A proline lodged in a helix made an unusual landmark on the target, a bacterial NifU family protein. The site around it included charged side chains, a loop with cysteine and hydrophobic residues, and a helical surface bearing leucine and methionine.

The target sequence was: MSASPTVLRAIDRALDRIREGLAPDGFELRVERVTDEGIVELVLQALPDACLDCLVPDQLLDAMLRQAIAPVYPALREVRLEKRLPEEGR

The starting design, a 92-residue minibinder, was: SPRERIREMAEEMERELTEMRPEMRHLAVDPFGMDREEFERWYDGVPARVERKAGQYEGEEPEEGLRKMEEFQRLYTKGMEYLMEVFRKLAQ

Structure prediction before any mutation:
């Protein structure tokens, strides 16, 4: 099942609670792509003053993302999260 | 005063987070399979996060700092409640 604009919007809305929890620490979360194979590609963007050590461990974050997306996207196979963190020295 | 209220909110949040810790640990470590030491290191940082935000907001204009602290408490509480909900579902 290919992702439609409606499915993309549903996935994006499903992430609202997680997005709200990340924002105070300086992170933004967006949907980059949903593939035909059921892979949801997300970007976690750290702003310049993000609290890097505030981020939940990867296992917990993955579980939260899957639990939020699966109800609105039953074809979900995998969540891929790309972290765009500030490089050292920046 | 706004500063006193920010302090009260930070203490309230830290008590609540301390009360949540045993169940969060159980769910994260046993059914979810997270390394216990990794969980403890992460959770040890949670009160520090609250203190850091409280300190930041105490340094701002009093009414603005209070408003920001109120929003932070709301969002953080909802986020932690959601995380517990997720783990309870995965444990079933």
């Amino acid at each position: 099942m290919s992702a439609s604009p409606t499915v993309l919007r549903a996935i994006d809305r499903a992430l609202d609670r997680i997005r709200e929890g990340l924002a105070p620490d300086g992170f933004e979360l967006r949907v980059e792509r949903v593939t035909d194979e059921g892979i949801v590609e997300l970007v976690l963007q750290a702003l310049p003053d993000a609290c890097l050590d505030c981020l939940v461990p990867d296992q917990l974050l993955d579980a939260m993302l899957r639990q939020a997306i699966a109800p609105v996207y039953p074809a979900l196979r995998e969540v891929r999260l790309e972290k765009r963190l500030p490089e050292e020295g920046r | 005063s706004p500063r006193e209220r920010i302090r009260e909110m930070a203490e309230e949040m830290e008590r609540e987070l301390t009360e949540m810790r045993p169940e969060m640990r159980h769910l994260a470590v046993d059914p979810f399979g997270m390394d216990r030491e990794e969980f403890e290191r992460w959770y040890d940082g949670v009160p520090a996060r609250v203190e850091r935000k409280a300190g930041q907001y105490e340094g701002e204009e009093p009414e603005e700092g209070l408003r920001k602290m109120e929003e932070f408490q709301r969002l953080y509480t909802k986020g932690m409640e959601y995380l517990m909900e997720v783990f309870r579902k995965l444990a079933q």

Each mutation was made on the best design so far, called the working design here. All structures and outcomes were computed, and none was measured at the bench.

The first design made Lys53Arg in the binder's second helix, where the lysine hydrogen-bonded to the backbone of that proline, target Pro24. Predicted target engagement was comparable to the working design's, so lysine stayed. Arginine made the same bond, which may explain the tie, although binder Arg49 stopped resting against target Asp25.

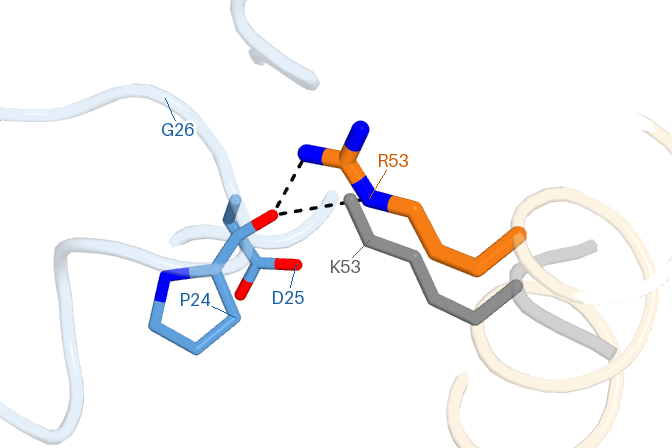
Lys53Arg beside target Pro24 and Asp25, with the old side chain gray, the new one orange and target residues blue. Each close-up shows one of several predicted models, with close polar atoms joined by dashes; the text counts only contacts that most of the models share.

Leu75His changed a third-helix leucine that lay against target Glu20 and Pro24. Against the working design, the variant tied on predicted affinity and was set aside. Histidine kept only the Pro24 contact, suggesting that touching Glu20 from here added little.

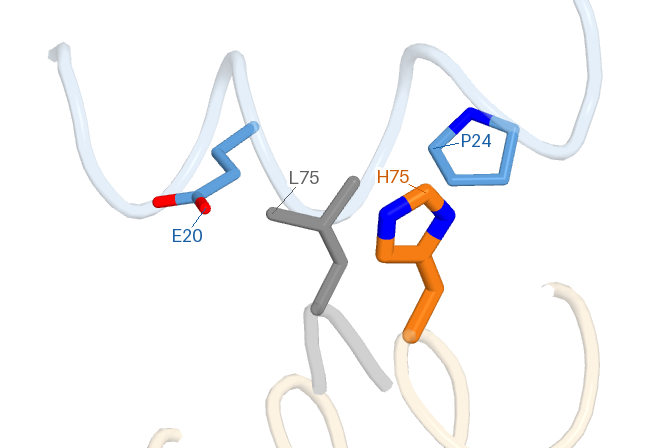
Leu75His with target Glu20 and Pro24.

Next door, Tyr76Lys replaced a tyrosine that had no steady contact with the target. The computed binding verdict was strongly favorable, and this became the working design. Lysine formed a salt bridge with target Asp25, while binder Phe32 gained a backbone hydrogen bond to target Gln59. Giving the aspartate a positive partner at this position probably accounted for much of the gain.

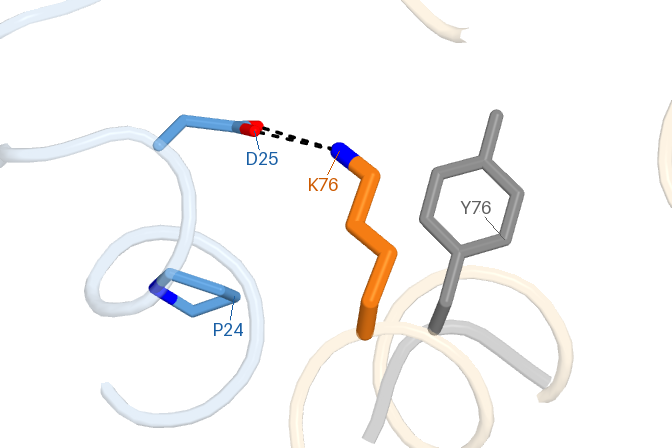
Tyr76Lys with target Pro24 and Asp25.

Farther along the third helix, Glu85Pro changed a glutamate that formed a salt bridge with target Arg17. The mutation seemed highly unfavorable to predicted binding and was dropped. Proline made no steady target contact, and both the bond from binder Phe32 to target Gln59 and the packing of binder Leu75 against target Glu20 disappeared. Besides removing the charge, proline may have distorted the helix, since it lacks a backbone amide hydrogen.

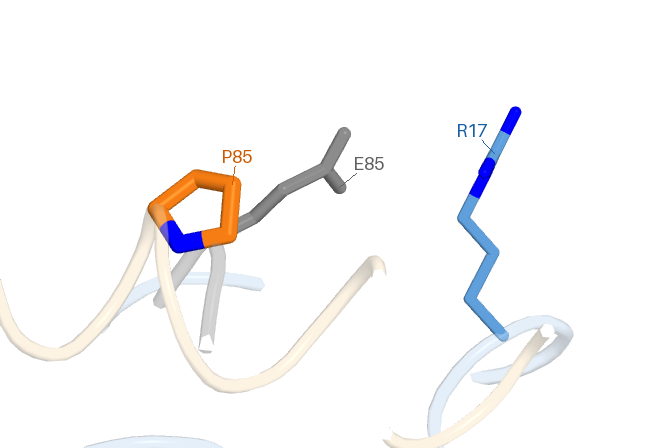
Glu85Pro with target Arg17.

Trp42Lys altered the second helix, where tryptophan lay across target loop residues Cys54, Val56 and Pro57 and hydrogen-bonded to the Cys54 backbone. The effect on modelled binding was sharply negative, so tryptophan stayed. The variant could not be placed on the target with confidence, leaving its contacts unknown. A flexible, charged chain was presumably a poor cover for this hydrophobic patch.

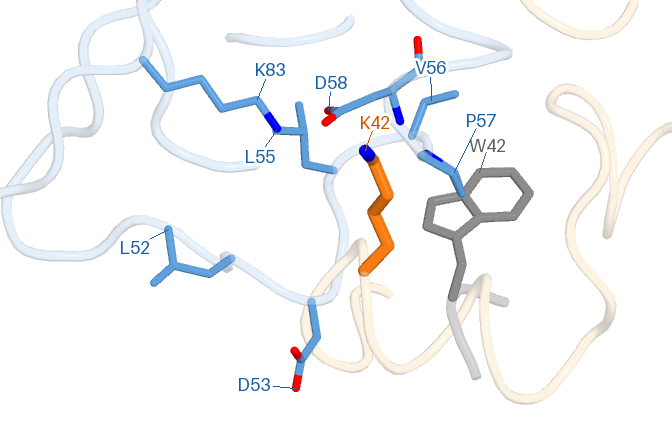
Trp42Lys laid onto the earlier design's pose, near target Leu55, Val56 and Pro57.

Arg49Gln replaced a second-helix arginine that touched target Asp25, Cys51 and Cys54 and hydrogen-bonded to the backbones of target Pro24, Asp25 and Asp49. Predicted engagement improved relative to the working design, and the mutation was carried forward. Glutamine hydrogen-bonded to Asp25 and still rested against Cys54. The shorter, neutral side chain may have fitted more comfortably, but the contacts alone did not explain the gain.

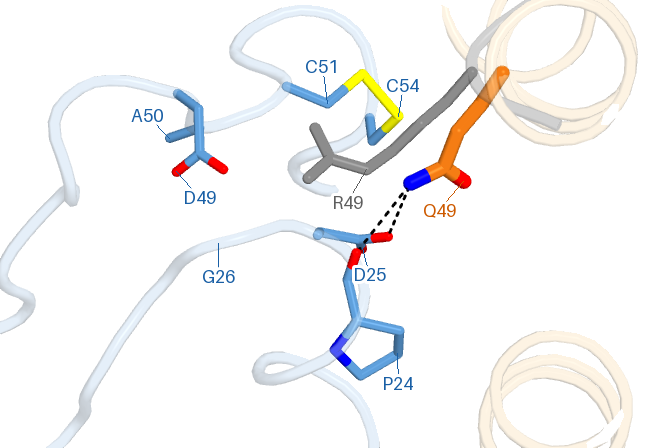
Arg49Gln with target Pro24, Asp25, Cys51 and Cys54.

Phe72Leu changed a third-helix ring that sat against target Pro24. Against the working design, this variant lost heavily on predicted affinity and was discarded. Leucine still reached Pro24, but binder Gln49 lost its hydrogen bond to target Asp25. Aromatic faces stack well on proline rings, and a branched side chain probably could not supply the same fit.

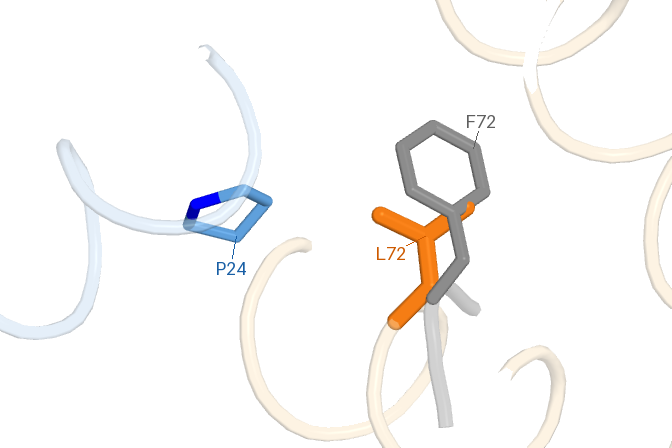
Phe72Leu with target Pro24.

Tyr82Glu, also in the third helix, replaced a tyrosine nestled against target Arg17, Ile18 and Met64. The computed verdict on binding was unfavorable, and tyrosine was retained. Glutamate touched Arg17 and formed a salt bridge with it, but left Ile18 and Met64. Elsewhere in the binder, Glu85 lost its own bridge to Arg17, Lys89 came near that positive charge, and Phe72 left target Pro24, though Leu90 reached target Ala63. The design apparently traded one salt bridge for another while giving up hydrophobic packing.

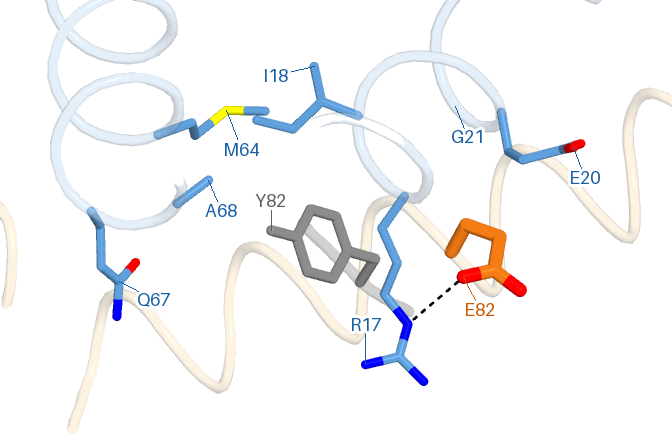
Tyr82Glu with target Arg17, Ile18 and Met64.

Phe87Leu changed a third-helix phenylalanine that leaned on target Leu60. Placed in the working design, it appeared favorable to predicted binding and was kept. The leucine only grazed Leu60, so the contacts offered no clear explanation. Perhaps a smaller hydrophobic residue let the surrounding surfaces settle together more easily.

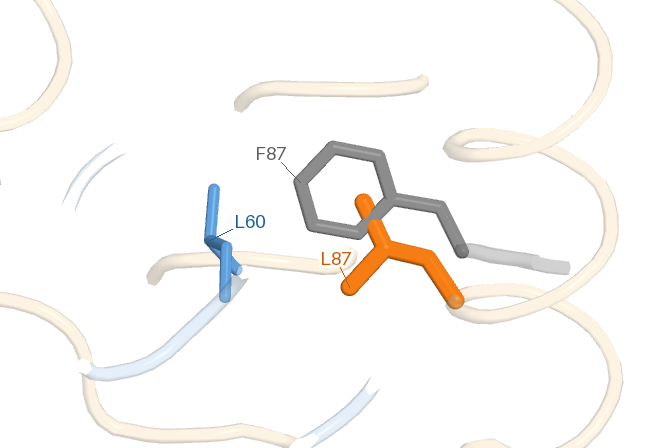
Phe87Leu with target Leu60.

Near the binder's C-terminus, Leu90Glu replaced a leucine resting against target Gln67. The effect on modelled binding was neutral, and leucine stayed. Glutamate hydrogen-bonded to Gln67 and touched target Ala63, while binder Val86 gained contact with Ala63 and a backbone hydrogen bond to Gln67. The cost of drawing a charge partly out of water may have offset these additions.

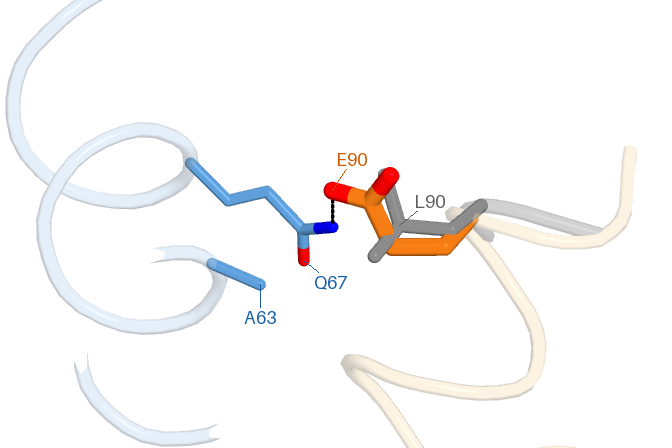
Leu90Glu with target Ala63 and Gln67.

Lys76Glu reversed the charge of the binder lysine paired with target Asp25. Predicted engagement was reduced relative to the working design, which kept its lysine. Glutamate put a negative charge close to Asp25 in place of the salt bridge. Together with the tyrosine comparison, this suggested that the position benefited specifically from a positive charge.

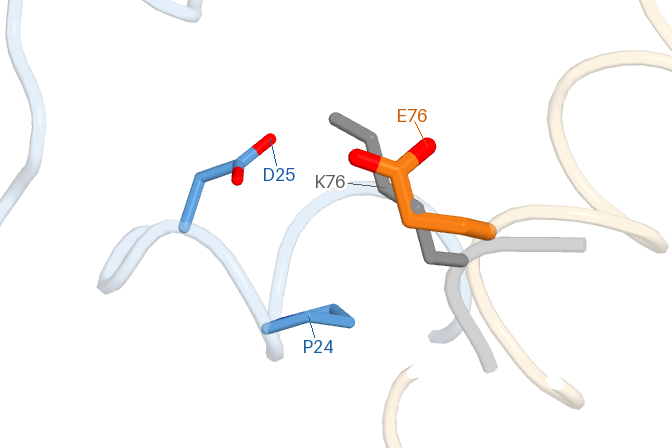
Lys76Glu with target Pro24 and Asp25.

Leu90Ala shortened the binder leucine that met target Gln67. The variant tied with the working design on expected affinity and was not adopted. Alanine scarcely reached Gln67, but binder Val86 gained a backbone hydrogen bond to it, and binder Ala28 and Leu83 picked up target Leu60 and Val56, respectively. Either these contacts compensated, or the leucine had contributed little.

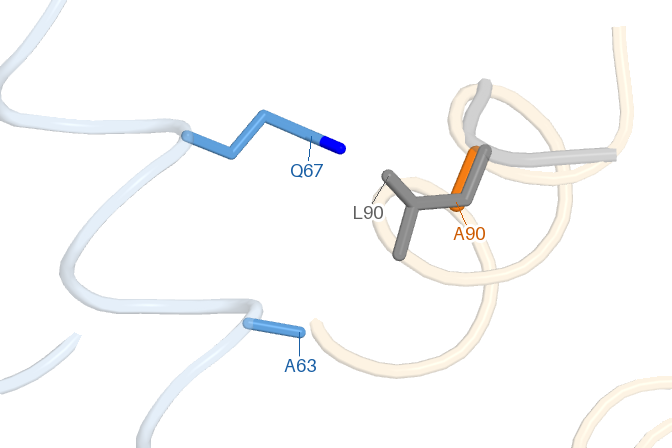
Leu90Ala with target Ala63 and Gln67.

Leu90Phe put an aromatic ring in place of the same leucine beside target Gln67. The computed binding verdict was neutral, leaving the working design unchanged. Phenylalanine merely brushed Gln67, and the backbone bond from binder Val86 appeared again. With acidic, small and aromatic replacements all faring alike, position 90 looked like a tolerant edge of the interface.

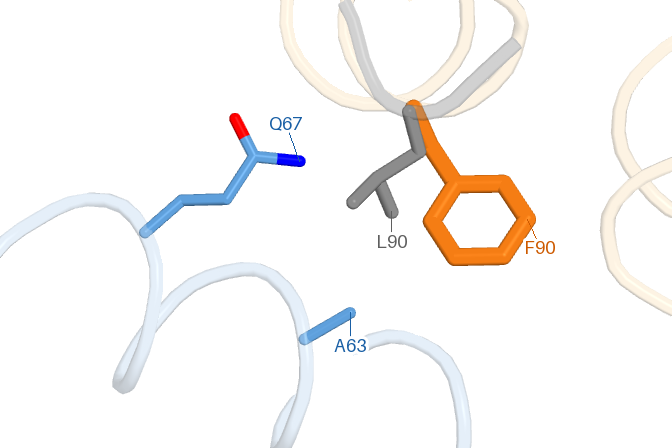
Leu90Phe with target Ala63 and Gln67.

Tyr82Arg returned to the binder tyrosine that contacted target Arg17, Ile18 and Met64. It seemed strongly unfavorable to predicted binding and was rejected. The new arginine lost that packing and sat close to the like charge of Arg17, while binder Lys78 lost a salt bridge with target Glu20. Both charged replacements gave up hydrophobic contact, and repulsion plausibly made this one costlier than glutamate.

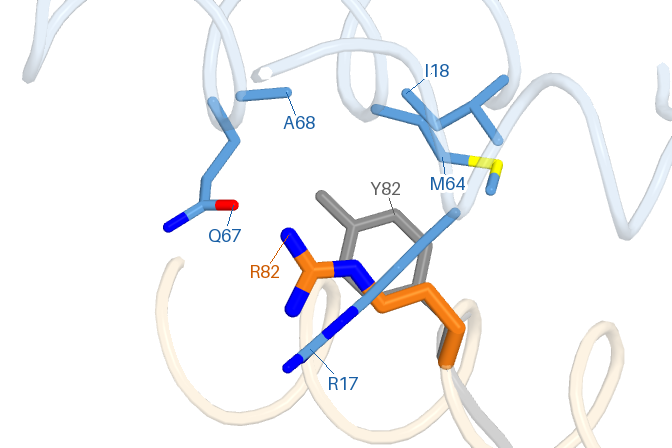
Tyr82Arg with target Arg17, Ile18 and Met64.

Trp42Phe exchanged the binder tryptophan that covered target Val56 and Pro57 and bonded to the backbone of target Cys54. Its effect on predicted binding was neutral, so tryptophan remained. Phenylalanine lost the hydrogen bond but lay against target Leu55, Val56 and Pro57. Binder Glu38 also met Pro57, and binder Leu87 settled against target Leu60 as binder Met34 left it. Set beside the lysine result, this suggested that a hydrophobic ring mattered more than the hydrogen bond.

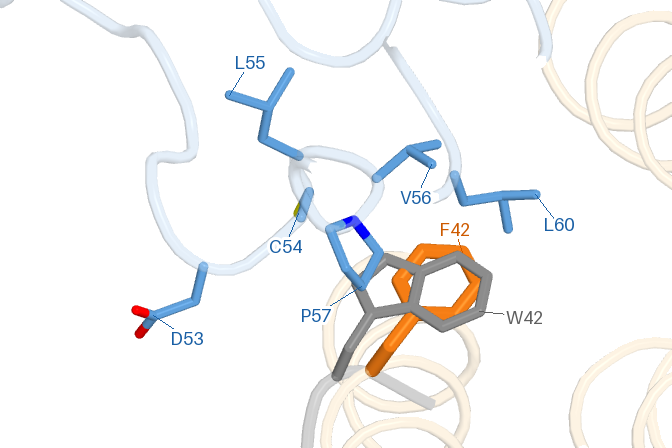
Trp42Phe with target Cys54, Leu55, Val56 and Pro57.

Leu87Lys replaced the binder leucine that lightly touched target Leu60. Predicted engagement was greatly reduced relative to the working design, and leucine stayed. Lysine made similarly faint contact, so the contacts did not account for the drop. Since both phenylalanine and leucine were better tolerated, placing a charge in hydrophobic surroundings was a possible cause.

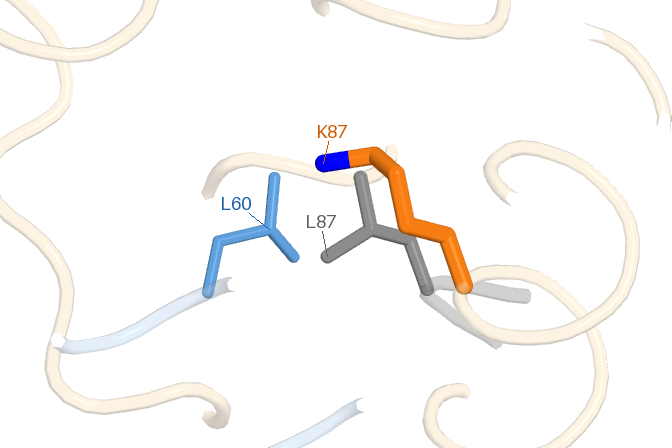
Leu87Lys with target Leu60.

The best design overall carried Arg49Gln/Tyr76Lys/Phe87Leu. Its interface was confidently modelled, and its predicted binding ranked far above that of the start.

Its sequence was: SPRERIREMAEEMERELTEMRPEMRHLAVDPFGMDREEFERWYDGVPAQVERKAGQYEGEEPEEGLRKMEEFQRLKTKGMEYLMEVLRKLAQ

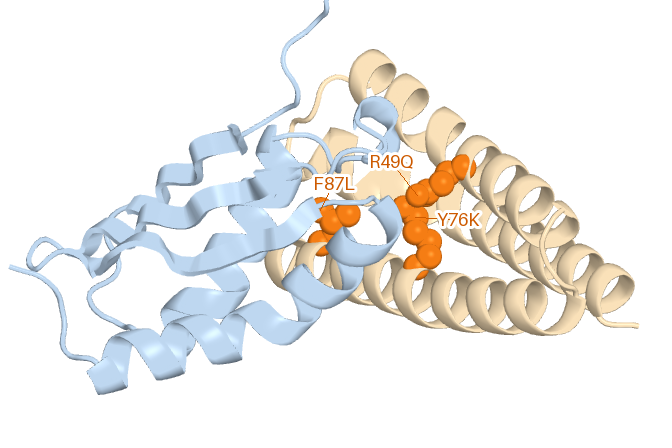
The final complex, with the target pale blue, the binder pale orange and side chains that differ from the start as orange spheres.

Around target Pro24 and Asp25, the predictions favored a binder with an aromatic ring at position 72, a positive charge at 76, and glutamine over arginine at 49 for hydrogen bonding. They favored another aromatic at binder position 42, either tryptophan or phenylalanine, over target Val56 and Pro57. Along the binder's third helix, they preferred tyrosine at 82 against target Arg17, Ile18 and Met64, glutamate at 85 to pair with Arg17, and a moderately sized hydrophobic residue at 87 near target Leu60. Binder Phe32 and Met34 also contacted Leu60 but were never varied, while positions 53, 75 and 90 tolerated the replacements tried.

The choices to avoid in the binder, by these predictions, were lysine at 42 or 87, either charge at 82, a negative charge at 76, leucine in place of the ring at 72, and proline within the helix at 85.